# Mutating a minibinder against a Longimicrobium SseB domain protein

The target was an SseB protein N-terminal domain-containing protein from Longimicrobium, possibly just one domain of it.

Target sequence: MNNPEDGNRSDATDAIRAARAGTLPVEQMLSTLLAAKVSVPLAEPPVMEGARMLSWKPATVTRDTDGEQFIVVFTDDKLDGQYAKWRPEYPIRLRVGGDWLMTVLPAGHGIIFNLGGGEILFEWSARDIQAYPTGRQA

Starting binder: GRRYRLQRQVVLRDPRGNEIEITYNIIIDEAQVEAGEVTVPRLYIPEEDVIAVRVRLFDPDAEDDDEPLPRPIRVRLAPR

Modelled complex:
């Protein structure tokens, strides 16, 4: 269950489910994801200077159809925990705002939310991330 | 012997107010738990920005939202 200090995590998972069901606009789902705290599995502790990420090794998956790489991210704690058991080489969790995550996202990478989650899984391609409203572009 | 999962969570706050949480787990043994103190690796992070540290002990297969084990344990950071 959500920790009150994690803010909008339950809302983010609910937003994905609603958007996948066609009852919430995709733009609203994306806004909610960016406002939420999300969890990123890492292979090694990140190296930071201040709050700036100098290097990190997030979990990725590759889409077979075109080779596009996606950073693995969770809004759901149970899936996050199952991923830790399935891929023990990613024992570290970086929990950050979705908006902060976008500032460190490697170029050309998409994000896959809630891998293994069925109706709460959402794949956000690098192309669609690049097209998202201007704050990243500016 | 019995194995445990020691979890250490470190929260930083950047100048813009963003909170960044780093959580890592290590597997430790019964002797380390009985000693009541465990040495863990240092993170390469700006320690002046750290606003919280939490240490919890779990069975290795427990989920993070399960109840932590009620055993007190101190953490000592490895030398640089």
């Amino acid at each position: 269950m959500n920790n009150p200090e994690d803010g909008n995590r339950s809302d983010a998972t609910d937003a994905i489910r609603a958007a996948r069901a066609g009852t919430l606009p995709v733009e609203q789902m994306l806004s909610t994801l960016l406002a939420a705290k999300v969890s990123v599995p890492l292979a090694e502790p990140p190296v930071m200077e201040g709050a700036r990420m100098l290097s990190w090794k997030p979990a990725t998956v590759t889409r077979d159809t075109d080779g596009e790489q996606f950073i693995v991210v969770f809004t759901d704690d149970k899936l996050d925990g199952q991923y830790a058991k399935w891929r023990p080489e990613y024992p570290i969790r970086l929990r950050v705002g979705g908006d902060w995550l976008m500032t460190v996202l490697p170029a050309g990478h998409g994000i896959i939310f809630n891998l293994g989650g069925g109706e709460i899984l959402f794949e956000w391609s690098a192309r669609d991330i690049q097209a998202y409203p201007t704050g990243r572009q500016a | 012997g019995r194995r445990y999962r020691l979890q250490r969570q470190v929260v930083l706050r950047d100048p813009r107010g963003n909170e960044i949480e780093i959580t890592y787990n290590i597997i430790i043994d019964e002797a380390q738990v009985e000693a009541g103190e465990v040495t863990v690796p240092r993170l390469y992070i700006p320690e002046e920005d750290v606003i919280a540290v939490r240490v919890r002990l779990f069975d290795p297969d427990a989920e993070d939202d399960d109840e932590p084990l009620p055993r007190p344990i101190r953490v000592r950071l490895a030398p640089r």

All structures and binding effects here are model predictions, and experiments might show something different.

## Design 1: I26K

I26K made predicted binding stronger than in the starting binder and was carried forward. Neither Ile nor Lys at this second-strand position touched the target steadily, so any effect was probably indirect. Elsewhere, binder Tyr24 settled against target Pro91 and Ile92, and binder Leu12 against target Ala51, while binder Glu19 lost its salt bridge to target Lys37.

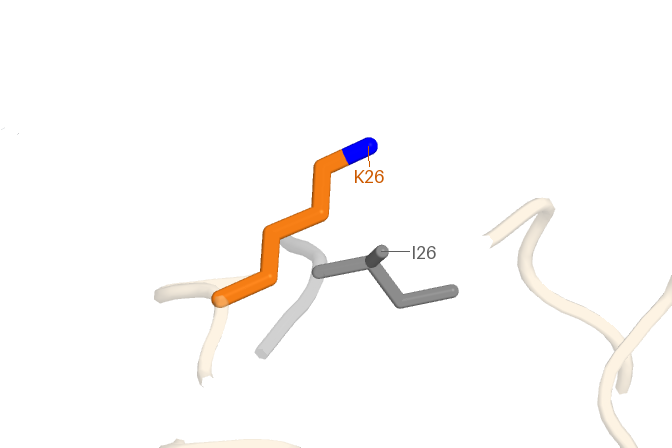
I26K, with the old side chain gray and the new one orange; target residues would be blue, but none is close enough to draw. Throughout, dashed lines are the polar contacts of just the one model drawn; a bond that most other predictions lack is treated as absent in the text.

## Design 2: E19K, I20M, P46A

The E19K, I20M, P46A variant lost predicted affinity and was dropped. On the binder's second strand, Lys19 hydrogen-bonded to target Lys37 through the backbone, and Met20 kept isoleucine's contacts with target Val96 and Trp100. In the binder loop, Ala46 lost proline's contact with target Gly50. That loss, or the added positive charge near Lys37, may have hurt, but the mutations were not separated.

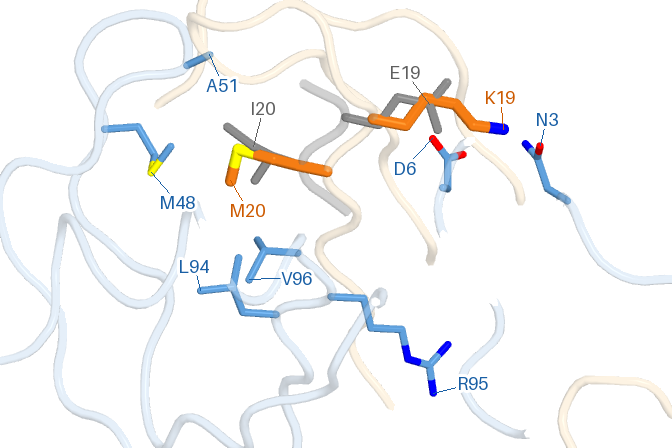
I20M and E19K, with target residues including Met48, Leu94, Arg95 and Val96.

## Design 3: I45K

Relative to the best design so far, I45K made the modelled interaction weaker, so it was not kept. Ile45, in a binder loop, had rested against target Met48, which lysine only grazed. Binder Leu43 also came away from target Pro45. A charged side chain probably suited this greasy spot poorly, even though a salt bridge appeared between binder Asp65 and target Arg95.

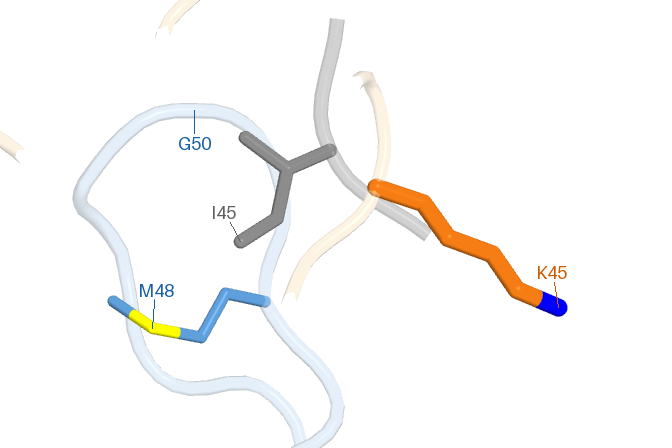
I45K beside target Met48 and Gly50.

## Design 4: Y24W

Following Y24W, the binder was expected to bind less tightly, and Tyr24 stayed. Both rings lay against target Pro91 and Ile92 from the binder's second strand, so the contacts did not explain the loss. The bulkier indole may have fitted less comfortably.

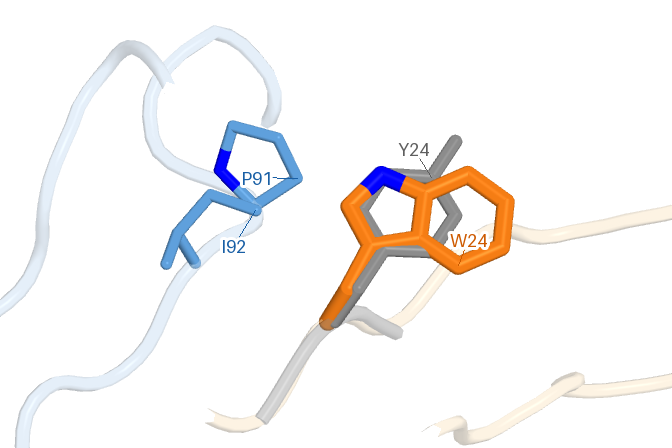
Y24W beside target Pro91 and Ile92.

## Design 5: I45L

The computed outcome of I45L was essentially no change, and Ile45 was retained. Leucine leaned on target Met48 just as isoleucine had. Together with the lysine result, this suggested that hydrophobic character mattered more here than the exact branching.

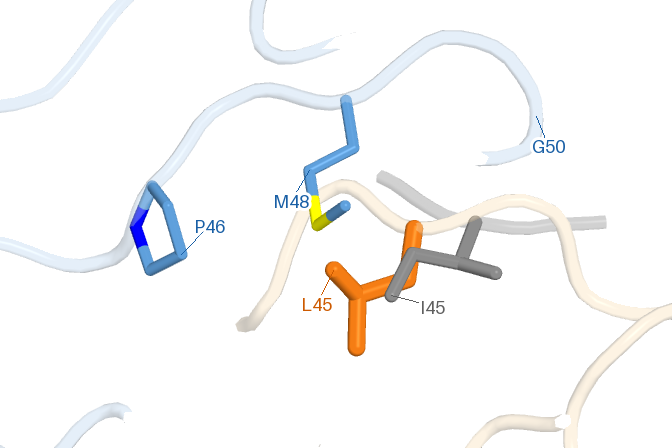
I45L with target Pro46, Met48 and Gly50.

## Design 6: P46L

P46L strengthened predicted binding and became part of the best design so far. In the binder loop, proline had touched target Gly50, whereas leucine lay against target Glu49. Binder Ile20 picked up target Met48 as binder Ile45 let go of it. Leucine may have helped by reaching the nonpolar part of Glu49, or by freeing the backbone from proline's ring.

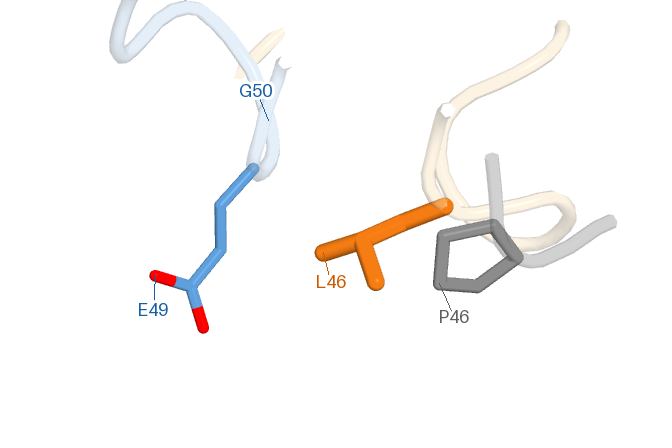
P46L next to target Glu49 and Gly50.

## Design 7: I20V, Y44H, D49V

The I20V, Y44H, D49V variant lost modelled affinity and was set aside. The binder's shorter Val20 kept target Val96 and Trp100 but no longer reached Met48 or Ala51. In the binder loop, His44 lost tyrosine's packing on target Val47 and its backbone hydrogen bond with Met48. Binder Val49 touched target Gly50 but gave up aspartate's hydrogen bond to that backbone. Any of these could have contributed.

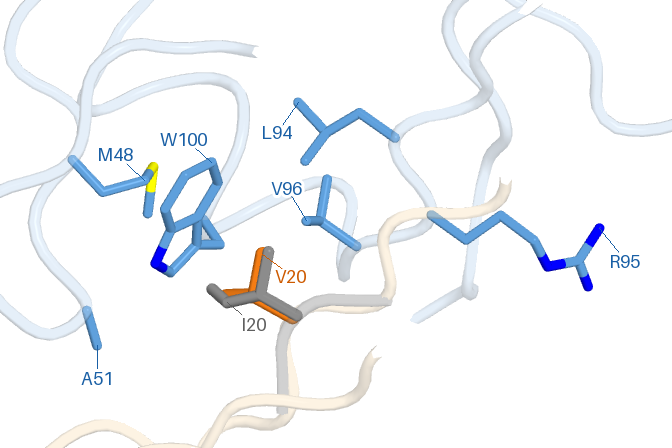
I20V among target Met48, Ala51, Leu94, Arg95, Val96 and Trp100.

## Design 8: Y24R, L46P, P72V

Compared with the best design so far, Y24R, L46P and P72V together weakened the predicted interaction and were discarded. Binder Arg24 held target Ile92 but lost Pro91. The restored binder Pro46 touched target Met48, Glu49 and Gly50, although binder Tyr44 slipped off target Val47. Binder loop position 72 had no lasting contact either way. The changes at 24 and 46 were the likelier causes, but neither was isolated.

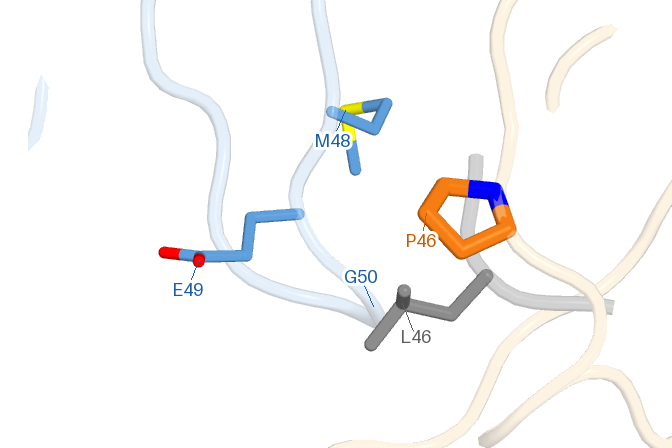
L46P alongside target Met48, Glu49 and Gly50.

## Design 9: L46Y, R54N, D65N

Following L46Y, R54N and D65N, the binder was predicted to bind more tightly, and all three were carried forward. Binder Tyr46 covered target Gly50 as well as Glu49, plausibly because a flat ring lies well against the exposed backbone at a glycine. Position 54, on the binder's fourth strand, stayed clear of the target, and binder loop residue Asn65 just brushed target Asp77. Removing a negative charge near that aspartate might also have helped, so the credit belonged to the set.

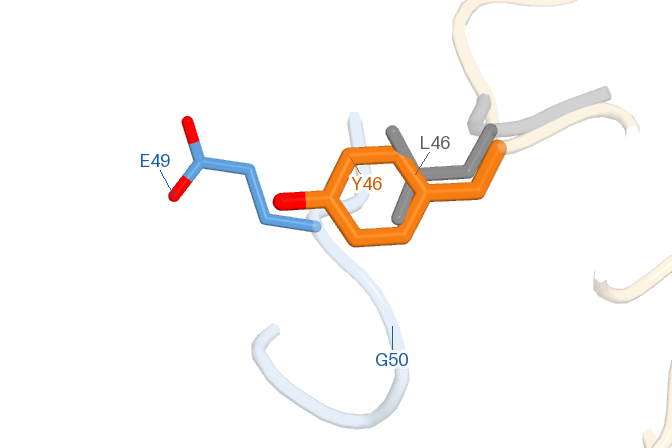
L46Y with target Glu49 and Gly50.

## Design 10: R8L, Y24W, N65D

The predicted outcome of R8L, Y24W and N65D was a loss, and none was kept. Position 8, on the binder's first strand, made no steady contact before or after. Binder Trp24 stayed on target Pro91 and Ile92, and binder Asp65 formed a salt bridge with target Arg95. However, binder Pro41 and Tyr44 lost their contacts with target Pro45 and Val47, respectively. Y24W was a suspect, having already fared worse alone.

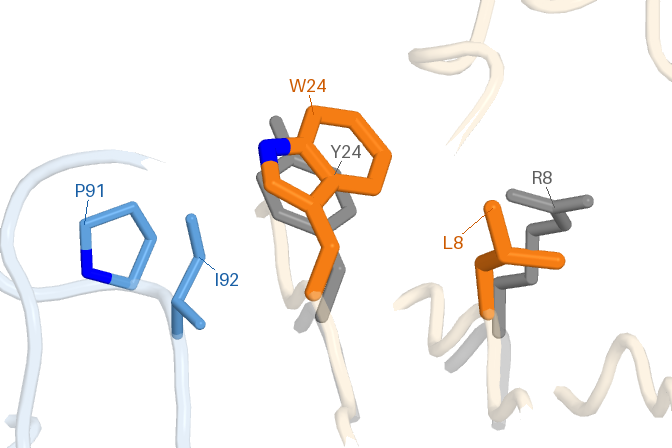
Y24W and R8L, with target Pro91 and Ile92.

## Design 11: Y24W, N65D, D66E

Y24W, N65D and D66E made computed binding weaker and were also dropped. Binder Trp24 again kept tyrosine's partners, target Pro91 and Ile92, while binder loop residues Asp65 and Glu66 made no stable contact. The contacts explained little, though they showed that the Asp65 salt bridge was not dependable.

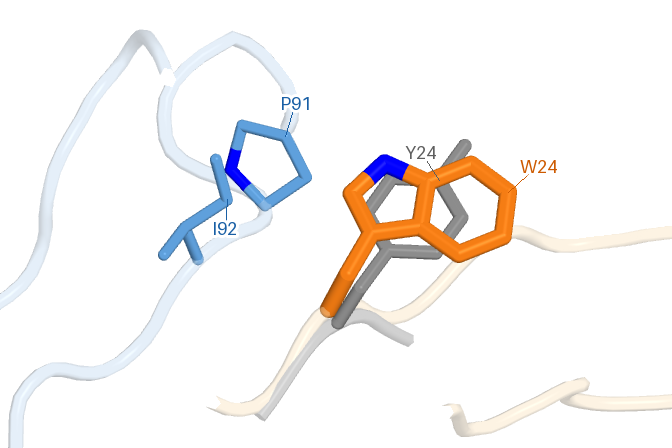
Y24W against target Pro91 and Ile92.

## Design 12: Y46P

The Y46P variant lost predicted affinity, so Tyr46 remained. Proline kept target Gly50 but lost Glu49, and nearby binder Tyr44 lost both its packing on target Val47 and its backbone hydrogen bond with Met48. This single mutation showed that tyrosine was favored over proline, perhaps because it helped seat the surrounding loop.

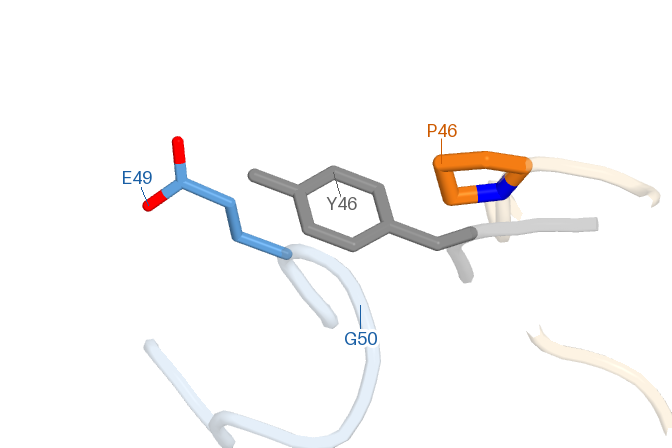
Y46P near target Glu49 and Gly50.

## Design 13: Y24S

Relative to the best design so far, Y24S made the modelled interaction weaker and was not adopted. Serine hardly reached target Pro91 and Ile92, and binder Tyr44 again lost its hold on target Val47 and Met48. Serine was probably too small and polar to cover the patch. Since tryptophan also fared worse, fit seemed to matter more than sheer size.

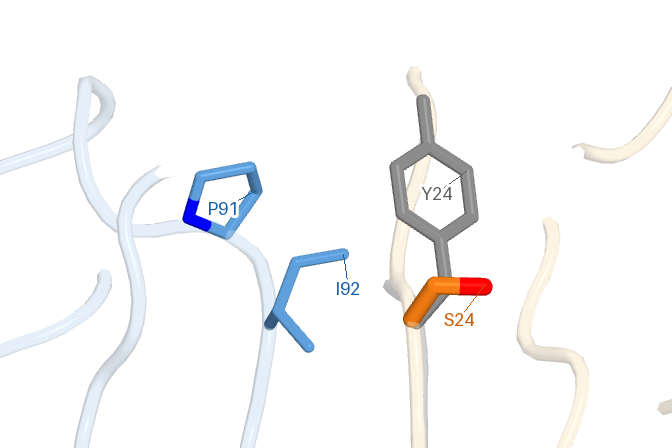
Y24S facing target Pro91 and Ile92.

## Design 14: E21F

Following E21F, the binder was expected to bind far less tightly, and Glu21 stayed. From the binder's second strand, glutamate had formed salt bridges with target Lys37 and Arg95. Phenylalanine packed against both and preserved the backbone hydrogen bond with Arg95, but could not pair with their charges. That missing charge pairing was the likeliest reason for the large drop.

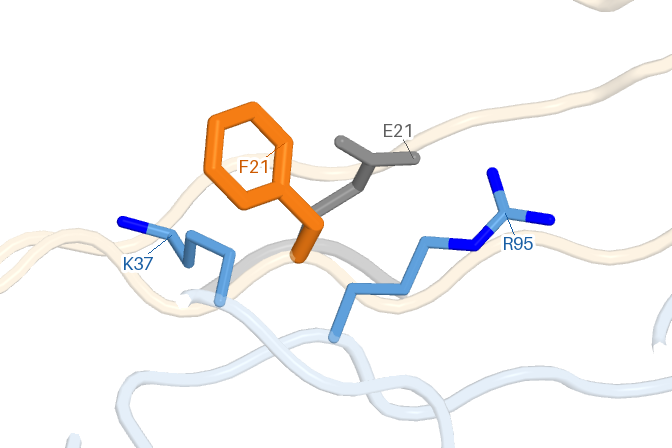
E21F with target Lys37 and Arg95.

## Design 15: Y24W, L43F, N65D

The computed outcome of Y24W, L43F and N65D was a large loss, and the set was discarded. Binder Leu43 had only skimmed target Pro45, whereas Phe43 pressed on both Pro45 and Ile92. Binder Trp24 also lay on target Ile92 and Pro91, and binder Asp65 had no steady partner. Binder Asn25 lost its backbone hydrogen bond with target Pro91, so the two enlarged rings may have crowded this end of the strand.

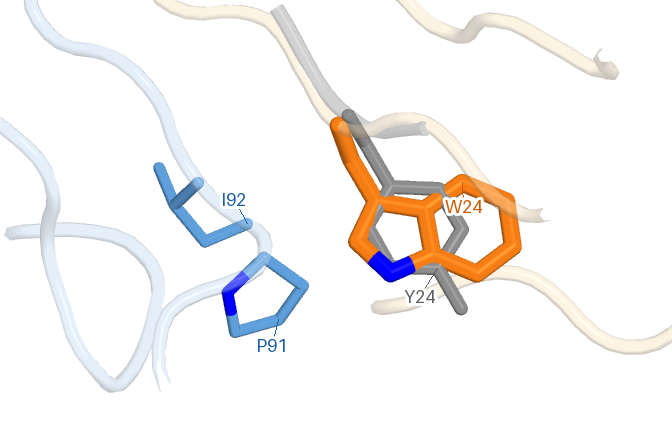
Y24W shown with target Pro91 and Ile92.

## Design 16: Y24W, V40L, L43F

Y24W, V40L and L43F made predicted binding much weaker and were not kept. Binder Trp24 sat on target Pro91 and Ile92, binder Phe43 touched target Pro45, and position 40 on the binder's third strand stayed out of steady contact. Binder Tyr46 came off target Gly50, as it had in design 15. Both designs combined Trp24 with Phe43, which cast suspicion on that pair, although L43F was never tried alone.

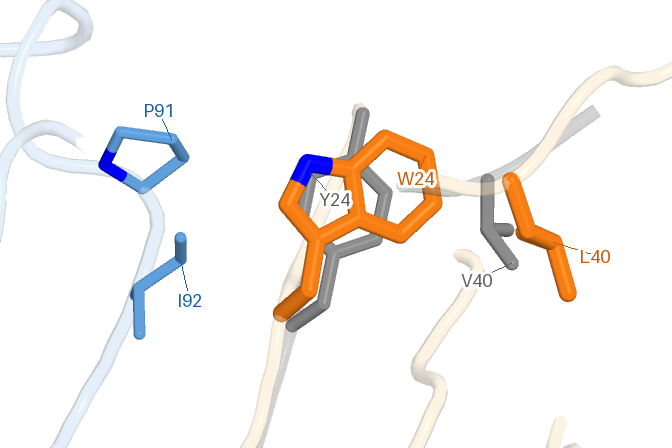
Y24W and V40L, with target Pro91 and Ile92.

## The best design and what the target favors

Design 9 was the best overall, carrying I26K, P46Y, R54N and D65N. Its predicted binding was far better than the starting binder's, and its interface was modelled with confidence.

Final binder: GRRYRLQRQVVLRDPRGNEIEITYNKIIDEAQVEAGEVTVPRLYIYEEDVIAVNVRLFDPDAEDNDEPLPRPIRVRLAPR

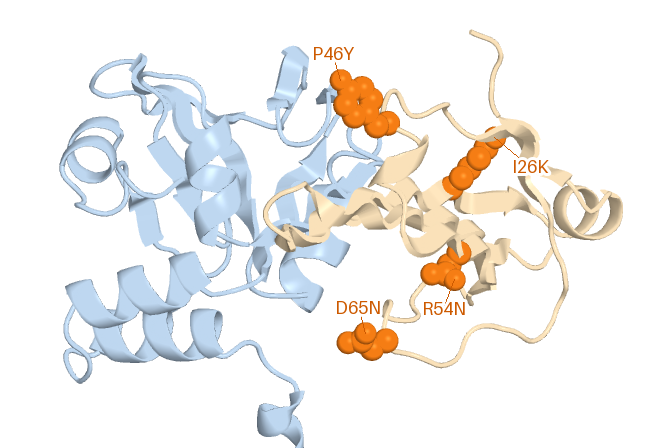
The final complex, with the target pale blue, the binder pale orange and side chains that differ from the start shown as orange spheres.

The predictions favored a binder strand paired with the target's backbone, with binder Glu21, Thr23 and Asn25 hydrogen-bonded to target Arg95, Arg93 and Pro91, respectively. Along that strand, binder position 21 needed a negative charge facing target Lys37 and Arg95, and tyrosine was the best residue tried at 24, over target Pro91 and Ile92. Binder Ile20 covered the hydrophobic patch of target Met48, Val96 and Trp100, though its replacements were only tried in combinations.

In the binder loop, the predictions favored keeping Tyr44 against target Val47 and the Met48 backbone, with Ile or Leu at 45 beside Met48. At binder position 46, Leu and Tyr each outperformed proline, and both reached target Glu49. Lys26 was also favored, despite making no steady contact.

The changes to avoid in the binder, on these predictions, were swapping the charge at 21 for an aromatic ring, putting lysine at 45, returning to proline at 46, and using serine or tryptophan at 24, especially tryptophan together with Phe43.